Q: What kind of surface does the binder have to cover? The target is a NIF system FeS cluster assembly NifU N-terminal domain-containing protein from Nevskiaceae, and the binder is a 63-residue minibinder.

Target: MSAPNAYGYPGPIWARFSAPTHVGDLDRPQGRLLLVEVGSPSAKSLLRLQLDLVDGGVAAARFKAYGCPTTIAVGEWLAAWLEHNTVARWPDLHAMQIREALEIPDDRAHCALMGEDAVRALHQQVAA

Starting binder: SRELLEELAELVVERLERRGIPLAAFSPEEQGIAIAEEILARQGVDIYSTPRSELRRIIEEAI

This is the structural model for those sequences.
């Protein structure tokens, strides 16, 4: 059941902003812990992701964010996406996919770019 | 004014907590500021030309 939708946020954004399930830190990673942080306080948006990587798959993902409801929704969407997609699929993720899934308007397109940047940075860590 | 934004941020944080919405932020105050700024921006509200009581009402209606 979605919460009331103030200011007409798209439903996918509001659902994730009002009831995220991937907020926080990883407790006891089973495999390789990956951590990435994108954005900046001066941009009024910051997204941190933590992953427990086990044999090319993500056993758990958690995020913390600072920003508007769209930024938080991207963090939640991306954490869930990572838990369902192996490292081999990470290059397939593009900002437009995030924009379409969350119905992100043009004036918040930078939030989707942050999400793509986060996955690219995670992928670089895996390749190193 | 920074002080006014901090007051509005406290209101945002209080209402999110009352609704059981987990704070996804490193700093609840900074998250509250970011949300307050977003709400006012989407309403086209100029903080400097709008009375404090009206700013608070707008936030309260949004959350």
């Amino acid at each position: 059941m979605s919460a009331p939708n103030a200011y007409g946020y798209p439903g996918p954004i509001w659902a994730r902003f009002s009831a995220p399930t991937h907020v926080g830190d990883l407790d006891r990673p089973q495999g390789r812990l990956l951590l990435v942080e994108v954005g900046s306080p001066s941009a009024k948006s910051l997204l941190r992701l933590q992953l427990d990587l086990v044999d090319g798959g993500v056993a758990a993902a958690r995020f913390k964010a600072y920003g508007c409801p769209t930024t938080i929704a991207v963090g939640e969407w991306l954490a869930a996406w990572l838990e369902h997609n192996t490292v081999a699929r990470w290059p397939d993720l593009h900002a437009m996919q995030i924009r379409e899934a969350l119905e992100i308007p043009d004036d918040r397109a930078h939030c989707a770019l942050m999400g793509e940047d986060a996955v690219r940075a995670l992928h670089q860590q895996v390749a190193a | 004014s920074r002080e006014l934004l901090e007051e509005l941020a406290e209101l945002v944080v209080e209402r999110l907590e009352r609704r059981g919405i987990p704070l996804a932020a490193f700093s609840p105050e900074e998250q509250g500021i970011a949300i307050a700024e977003e709400i006012l921006a989407r309403q086209g509200v100029d903080i400097y030309s709008t009375p404090r009581s009206e700013l608070r009402r707008i936030i309260e209606e949004a959350i």

A: The surface spans helices, strands and loops. It mixes aromatic target residues, including Y7, Y9, W14, F17 and Y66, with aliphatic ones such as V23, L46 and I72 and charged ones such as K64 and R108. All structures and binding effects here are computed rather than measured, so they may be mistaken.

Q: Is the binder substitution R42V predicted to improve on the starting design?

A: No, they are roughly equal. Helix 2 trades a long, positive side chain for a small hydrophobic one, but neither design can be placed reliably on the target. The start remains the incumbent, the best design so far and the basis for each new mutant.

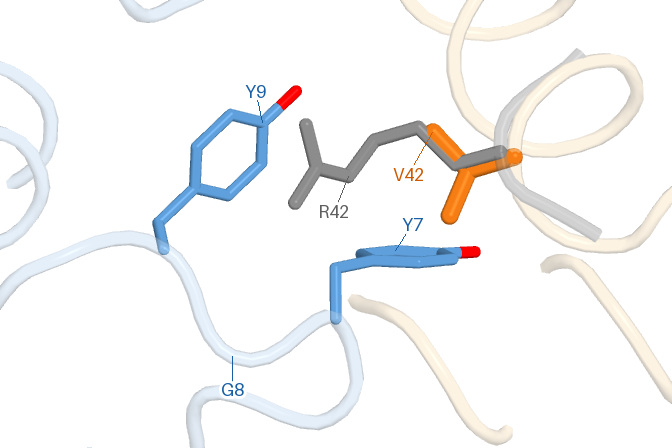
R42V with target Y7, G8 and Y9, showing the old side chain in gray, the new one in orange and target residues in blue. Throughout, dashed lines are the polar contacts of just the one model drawn; a bond that most other predictions lack is treated as absent in the text.

Q: Is the P22H mutant expected to bind better than the incumbent?

A: No, it is a predicted step backward. Losing proline may loosen the binder's loop, though without a dependable pose that is only a guess.

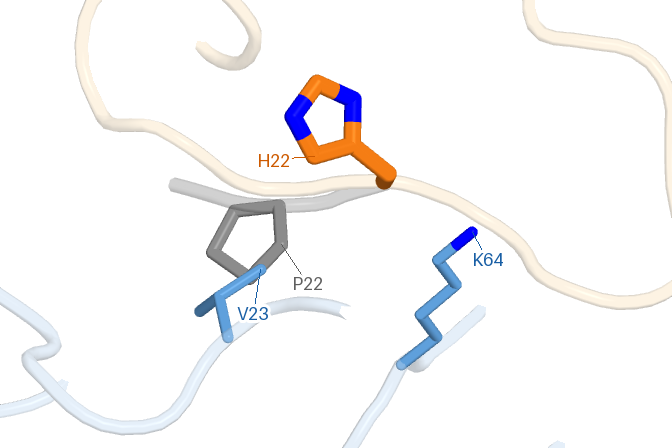
P22H near target V23 and K64, with the old binder laid onto the new pose.

Q: Any binding benefit from F26H?

A: None, it is a predicted liability. The loop gets a smaller, more polar ring, but the binder's placement is too uncertain to blame any contact.

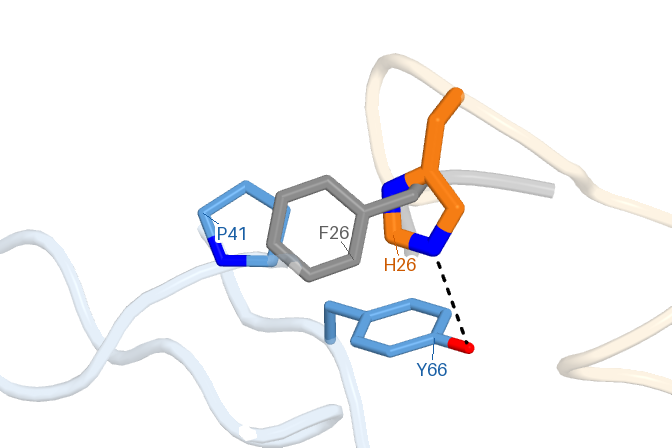
F26H near target P41 and Y66, with the old binder overlaid on the new pose.

Q: Is A25P with Q43E predicted to be an improvement?

A: No, a step backward. Proline constrains the loop and glutamate adds negative charge to helix 2. The pose stays unresolved, and their effects cannot be separated.

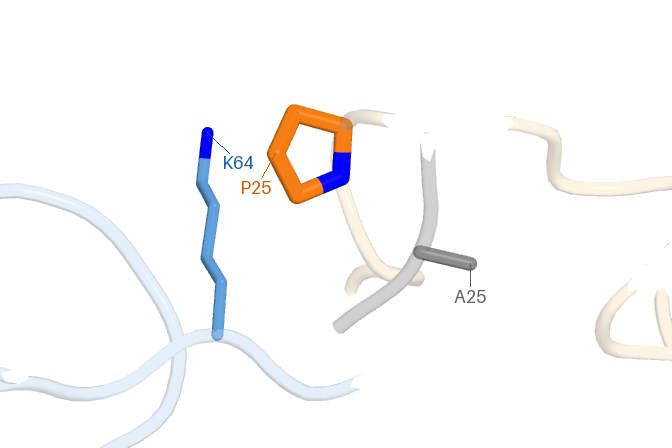
A25P near target K64, with the old binder superimposed on the new pose.

Q: Does the mutant with A25R, F26L and I35S beat the incumbent?

A: No, its computed binding is worse. The loop gains a charge and loses a ring, while helix 2 loses a hydrophobic side chain. There are no reliable contacts to show which matters.

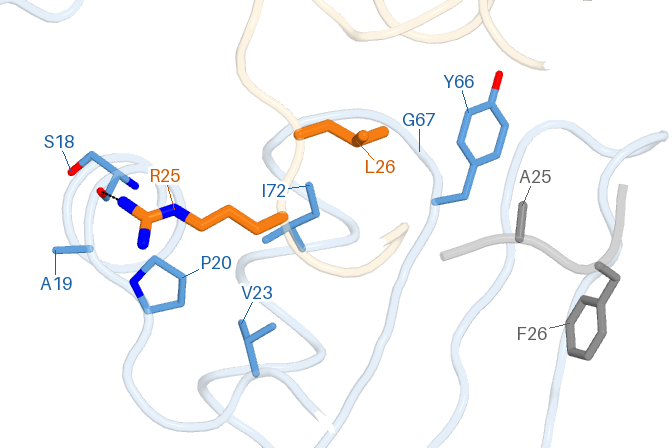
F26L and A25R with target residues including P20, V23, Y66 and I72, the old binder laid onto the new pose.

Q: Any benefit from A24G?

A: None, it is modelled as a liability. Glycine may make the loop too flexible, but no settled pose supports that explanation.

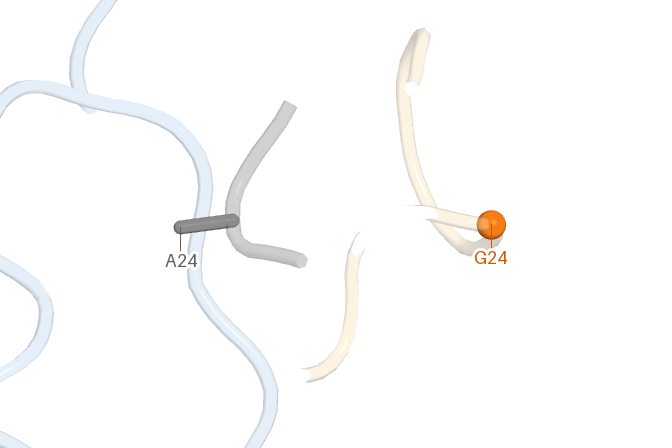
A24G with the old binder overlaid on the new pose and no target residue close enough to draw.

Q: Is E38R predicted to improve on the incumbent?

A: No, it is a step backward. It reverses a charge on helix 2 and lengthens the side chain, and where the binder sits remains unclear.

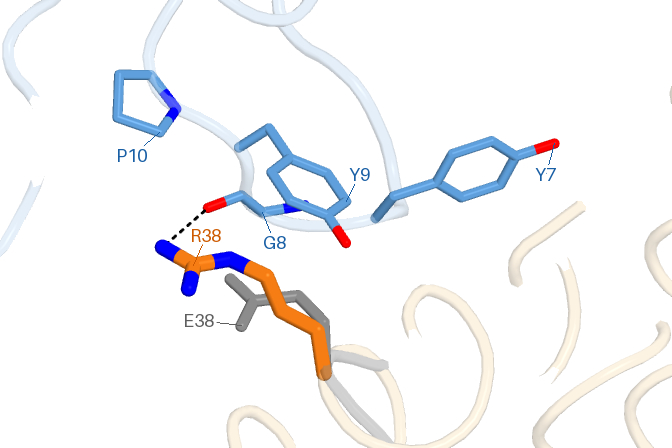
E38R near target Y7, G8, Y9 and P10, with the old binder superimposed on the new pose.

Q: Is E38D an improvement for binding the target?

A: Yes, a predicted improvement, and it becomes the incumbent. The binder now takes a well-defined pose. Its D38 hydrogen-bonds to target Y9, rests against C68 and P69, and forms a salt bridge with R108. Aspartate keeps glutamate's charge on a shorter arm. Since arginine fares worse, the site seems to favor both negative charge and short reach.

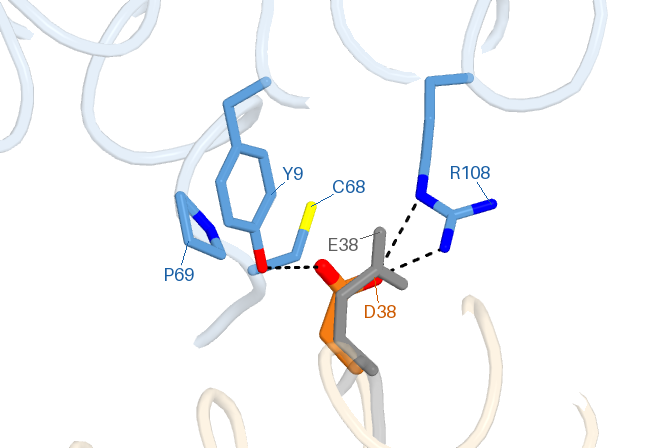
E38D with target Y9, C68, P69 and R108.

Q: Any binding benefit from R42K?

A: No predicted benefit and no harm, so the incumbent stays. Binder R42 hydrogen-bonds to the backbone of target G8 and lies against Y9, close to the like charge of R108. Lysine keeps only the Y9 contact, so the lost bond and the eased repulsion may cancel.

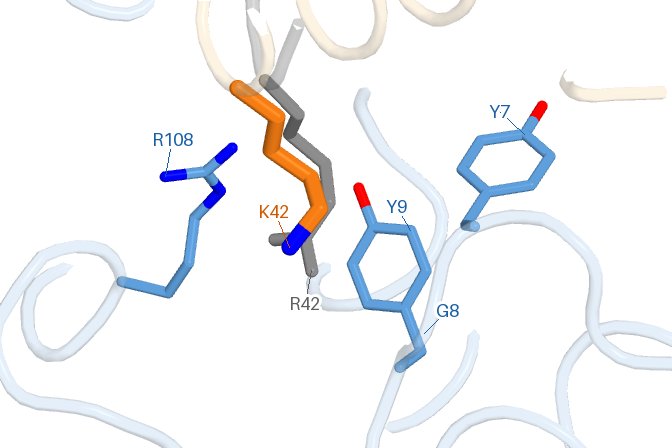
R42K with target Y7, G8, Y9 and R108.

Q: Is I39Q predicted to be an advance on the incumbent?

A: No, it is roughly equal and is not kept. On helix 2, I39 only grazes target Y9, whereas glutamine hydrogen-bonds to it, and binder Q43 gains contact with target Y7. The cost of taking a polar group out of water may offset those gains.

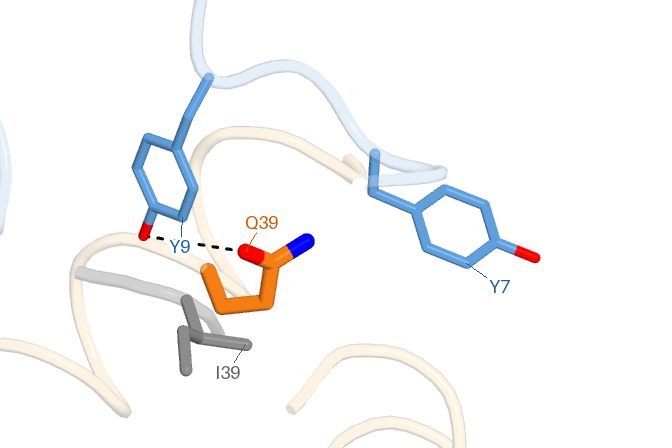
I39Q with target Y7 and Y9.

Q: Does A25L with A34I improve on the incumbent?

A: Yes, predicted binding is far better, and both are carried forward. In the loop, A25 only brushes target K64 and A65, while leucine fits against both and reaches L46, R48 and Y66. On helix 2, isoleucine keeps alanine's contacts with target Y66 and G67 and adds K44 and C68.

The pose also shifts. Binder I21 moves from target F17 and S18 to P20, binder P22 and L23 meet target V23, and binder L16 leaves target F17. The larger hydrophobic side chains probably fill space that alanine leaves open, including along the hydrocarbon stems of lysine and arginine. Neither substitution can take the credit alone.

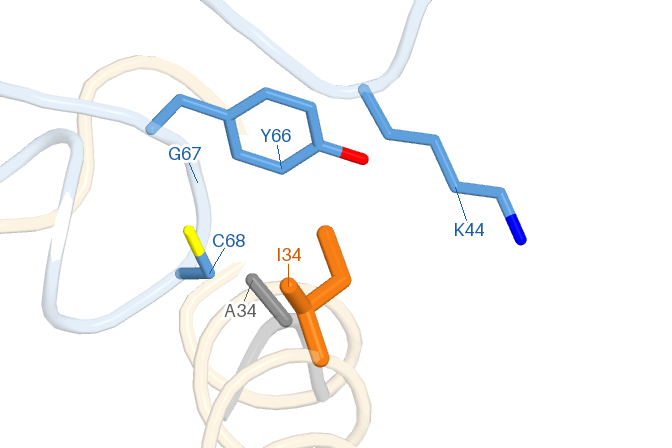
A34I with target K44, Y66, G67 and C68.

Q: Any benefit from F26I with I39T?

A: None, the pair is a large predicted liability. Binder I26 touches target P41, L46 and Y66, as phenylalanine does. Binder T39 keeps the backbone hydrogen bond to target Y9 and adds another hydrogen bond to it, but gives up isoleucine's packing against Y9 and W14. That loss may matter in this pose, although polar glutamine is tolerated in the earlier one. Isoleucine could also fit position 26 poorly despite having the same neighbors.

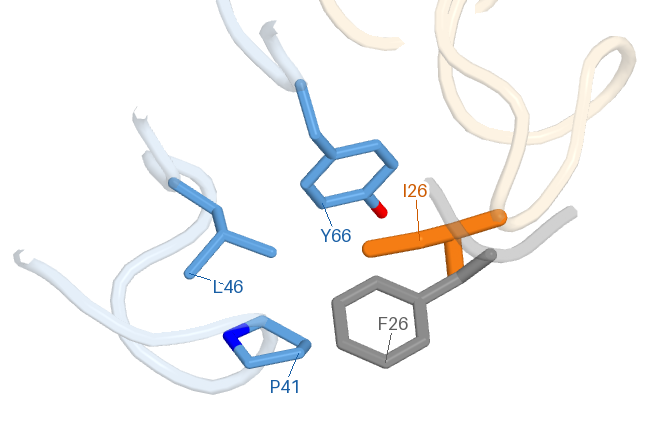
F26I with target P41, L46 and Y66.

Q: Is the combination of L16M, F26L and Q31T predicted to be an improvement?

A: Yes, and it becomes the incumbent. On helix 1, M16 reaches target F17, where leucine has no lasting contact. Binder L26 retains target P41, L46 and Y66. On helix 2, Q31 lies against target Y66 and hydrogen-bonds to the G67 backbone, while threonine merely skims A65, Y66 and G67.

Meanwhile, binder L25 gains contact with target E37 and a backbone-to-backbone hydrogen bond with A65. Flexible methionine suits an aromatic partner, and smaller residues at 26 and 31 may let the loop settle closer. No contribution is isolated, and F26L also appears in an earlier losing mutant.

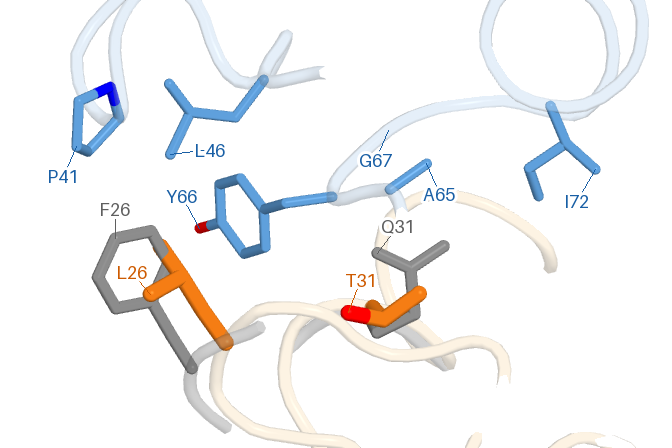
F26L and Q31T with target P41, L46, A65, Y66, G67 and I72.

Q: Is E17K better than the incumbent at binding the target?

A: No, it is predicted to be on par and is not adopted. Neither side chain at this helix 1 position makes steady contact with the target, which may be why the charge reversal matters little.

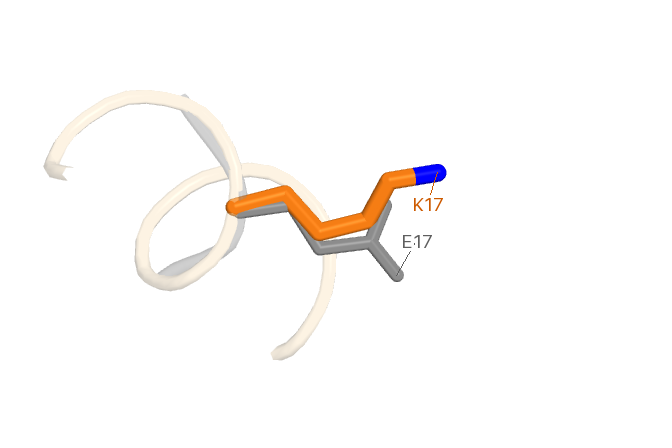
E17K, with no target residue close enough to draw.

Q: Any binding benefit from L40F?

A: None, it is a computed liability. Neither residue at this helix 2 position engages the target consistently, and binder E30 gains a hydrogen bond to target Y66, so the contacts do not explain the decline. The ring might disturb the binder's own packing.

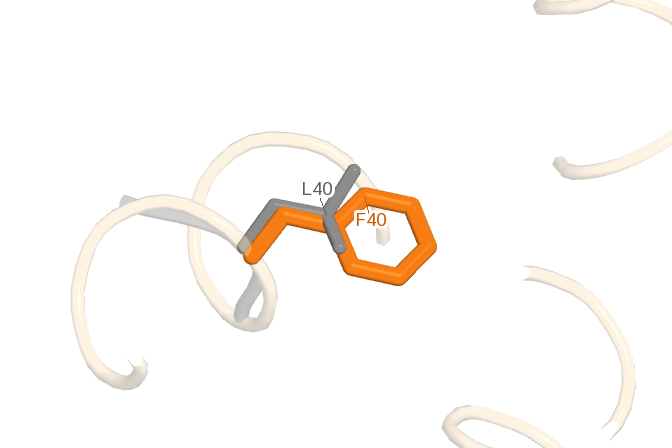
L40F, with no target residue near enough to show.

Q: Is I34L with A62S predicted to improve on the incumbent?

A: No, it is a step backward. Binder L34 keeps target K44, Y66 and G67 but loses C68. On helix 3, serine keeps target Y7 but loses alanine's contact with W14. Binder L23 also loses target V23, I72 and its backbone bond with A65. New contacts, from binder I21 to target S18 and binder T31 to target Y66, apparently do not compensate. The altered branching, the added polarity or both could be responsible.

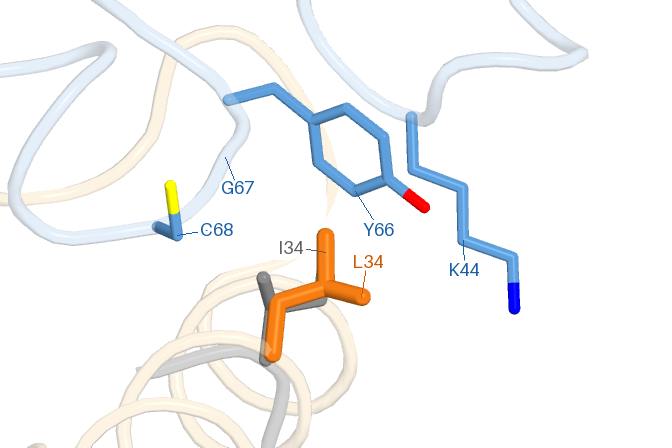
I34L with target K44, Y66, G67 and C68.

Q: Is A41E with Q43A an improvement for binding?

A: No, it is expected to bind worse. On helix 2, A41 has no stable target contact, whereas glutamate forms a salt bridge with target R108. Position 43 touches target Y7 either way, and binder I58 now does too. However, binder R42 loses its packing against target G8, and binder E61 loses its backbone hydrogen bond to target Y7. A salt bridge competing with water may be worth too little to cover those losses.

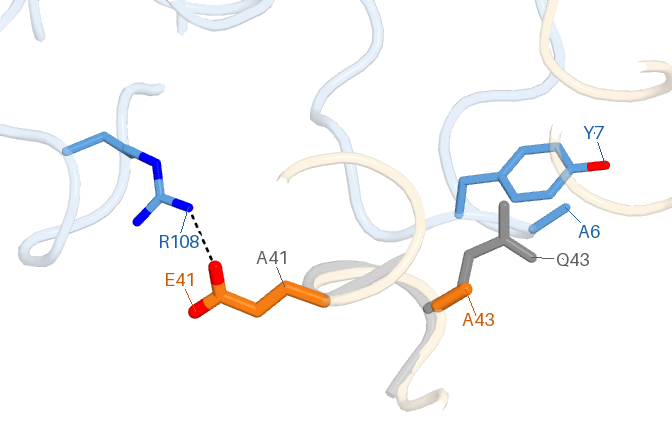
Q43A and A41E with target A6, Y7 and R108.

Q: Any benefit from A41E and Q43A together with L55R?

A: None, this mutant is a predicted liability against the incumbent. Position 55, on helix 3, makes no persistent target contact as leucine or arginine. The salt bridge to target R108 and the other gains and losses recur, suggesting that the shared pair is the problem.

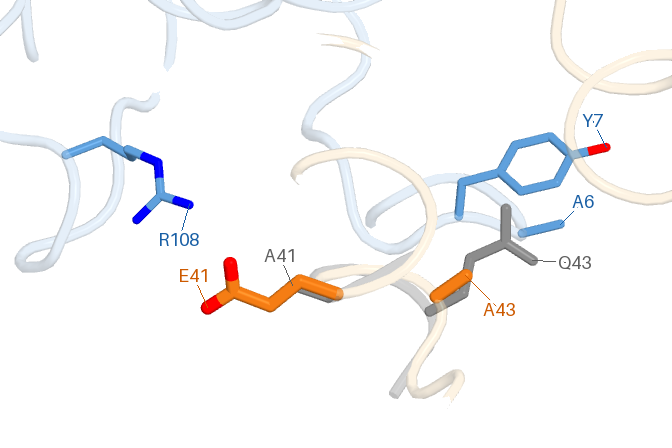
Q43A and A41E in the mutant also carrying L55R, with target A6, Y7 and R108.

Q: Which design comes out best overall?

A: The one carrying L16M, A25L, F26L, Q31T, A34I and E38D. It is predicted to bind far better than the start, with a confidently modelled interface.

Final binder: SRELLEELAELVVERMERRGIPLALLSPEETGIIIAEDILARQGVDIYSTPRSELRRIIEEAI

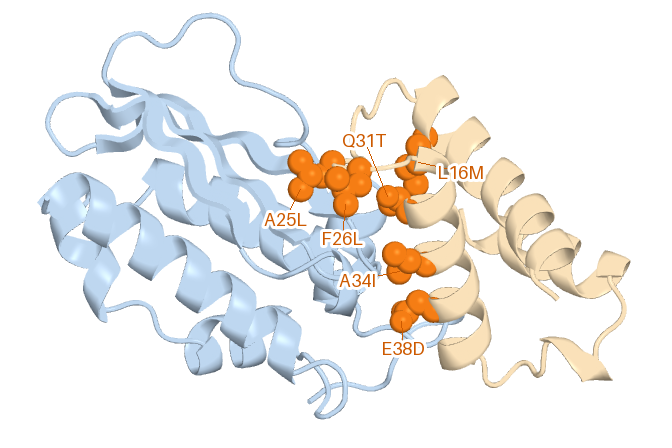
The whole final complex, with the target pale blue, the binder pale orange and side chains that differ from the start as orange spheres.

Q: What does this target want from a binder?

A: The predictions favor a short acidic side chain at binder position 38, beside target Y9 and R108, supported by broad hydrophobic packing. In the binder's loop, I21, P22 and L23 cover target V23, leucines at 25 and 26 meet the patch around target L46, and the backbones of 23 and 25 pair with target A65. On helix 2, isoleucines suit position 34 against target Y66 and C68, 35 against F17, P69 and I72, and 39 against Y9 and W14. Binder M16 adds contact with target F17, and the small binder A62 sits against target Y7 and W14.

The predictions disfavor arginine or glutamate at 38 and phenylalanine at 40, along with the pairs I34L with A62S, A41E with Q43A and especially F26I with I39T. They favor preserving side-chain fit and backbone hydrogen bonds, since an extra polar contact alone does not ensure better predicted binding.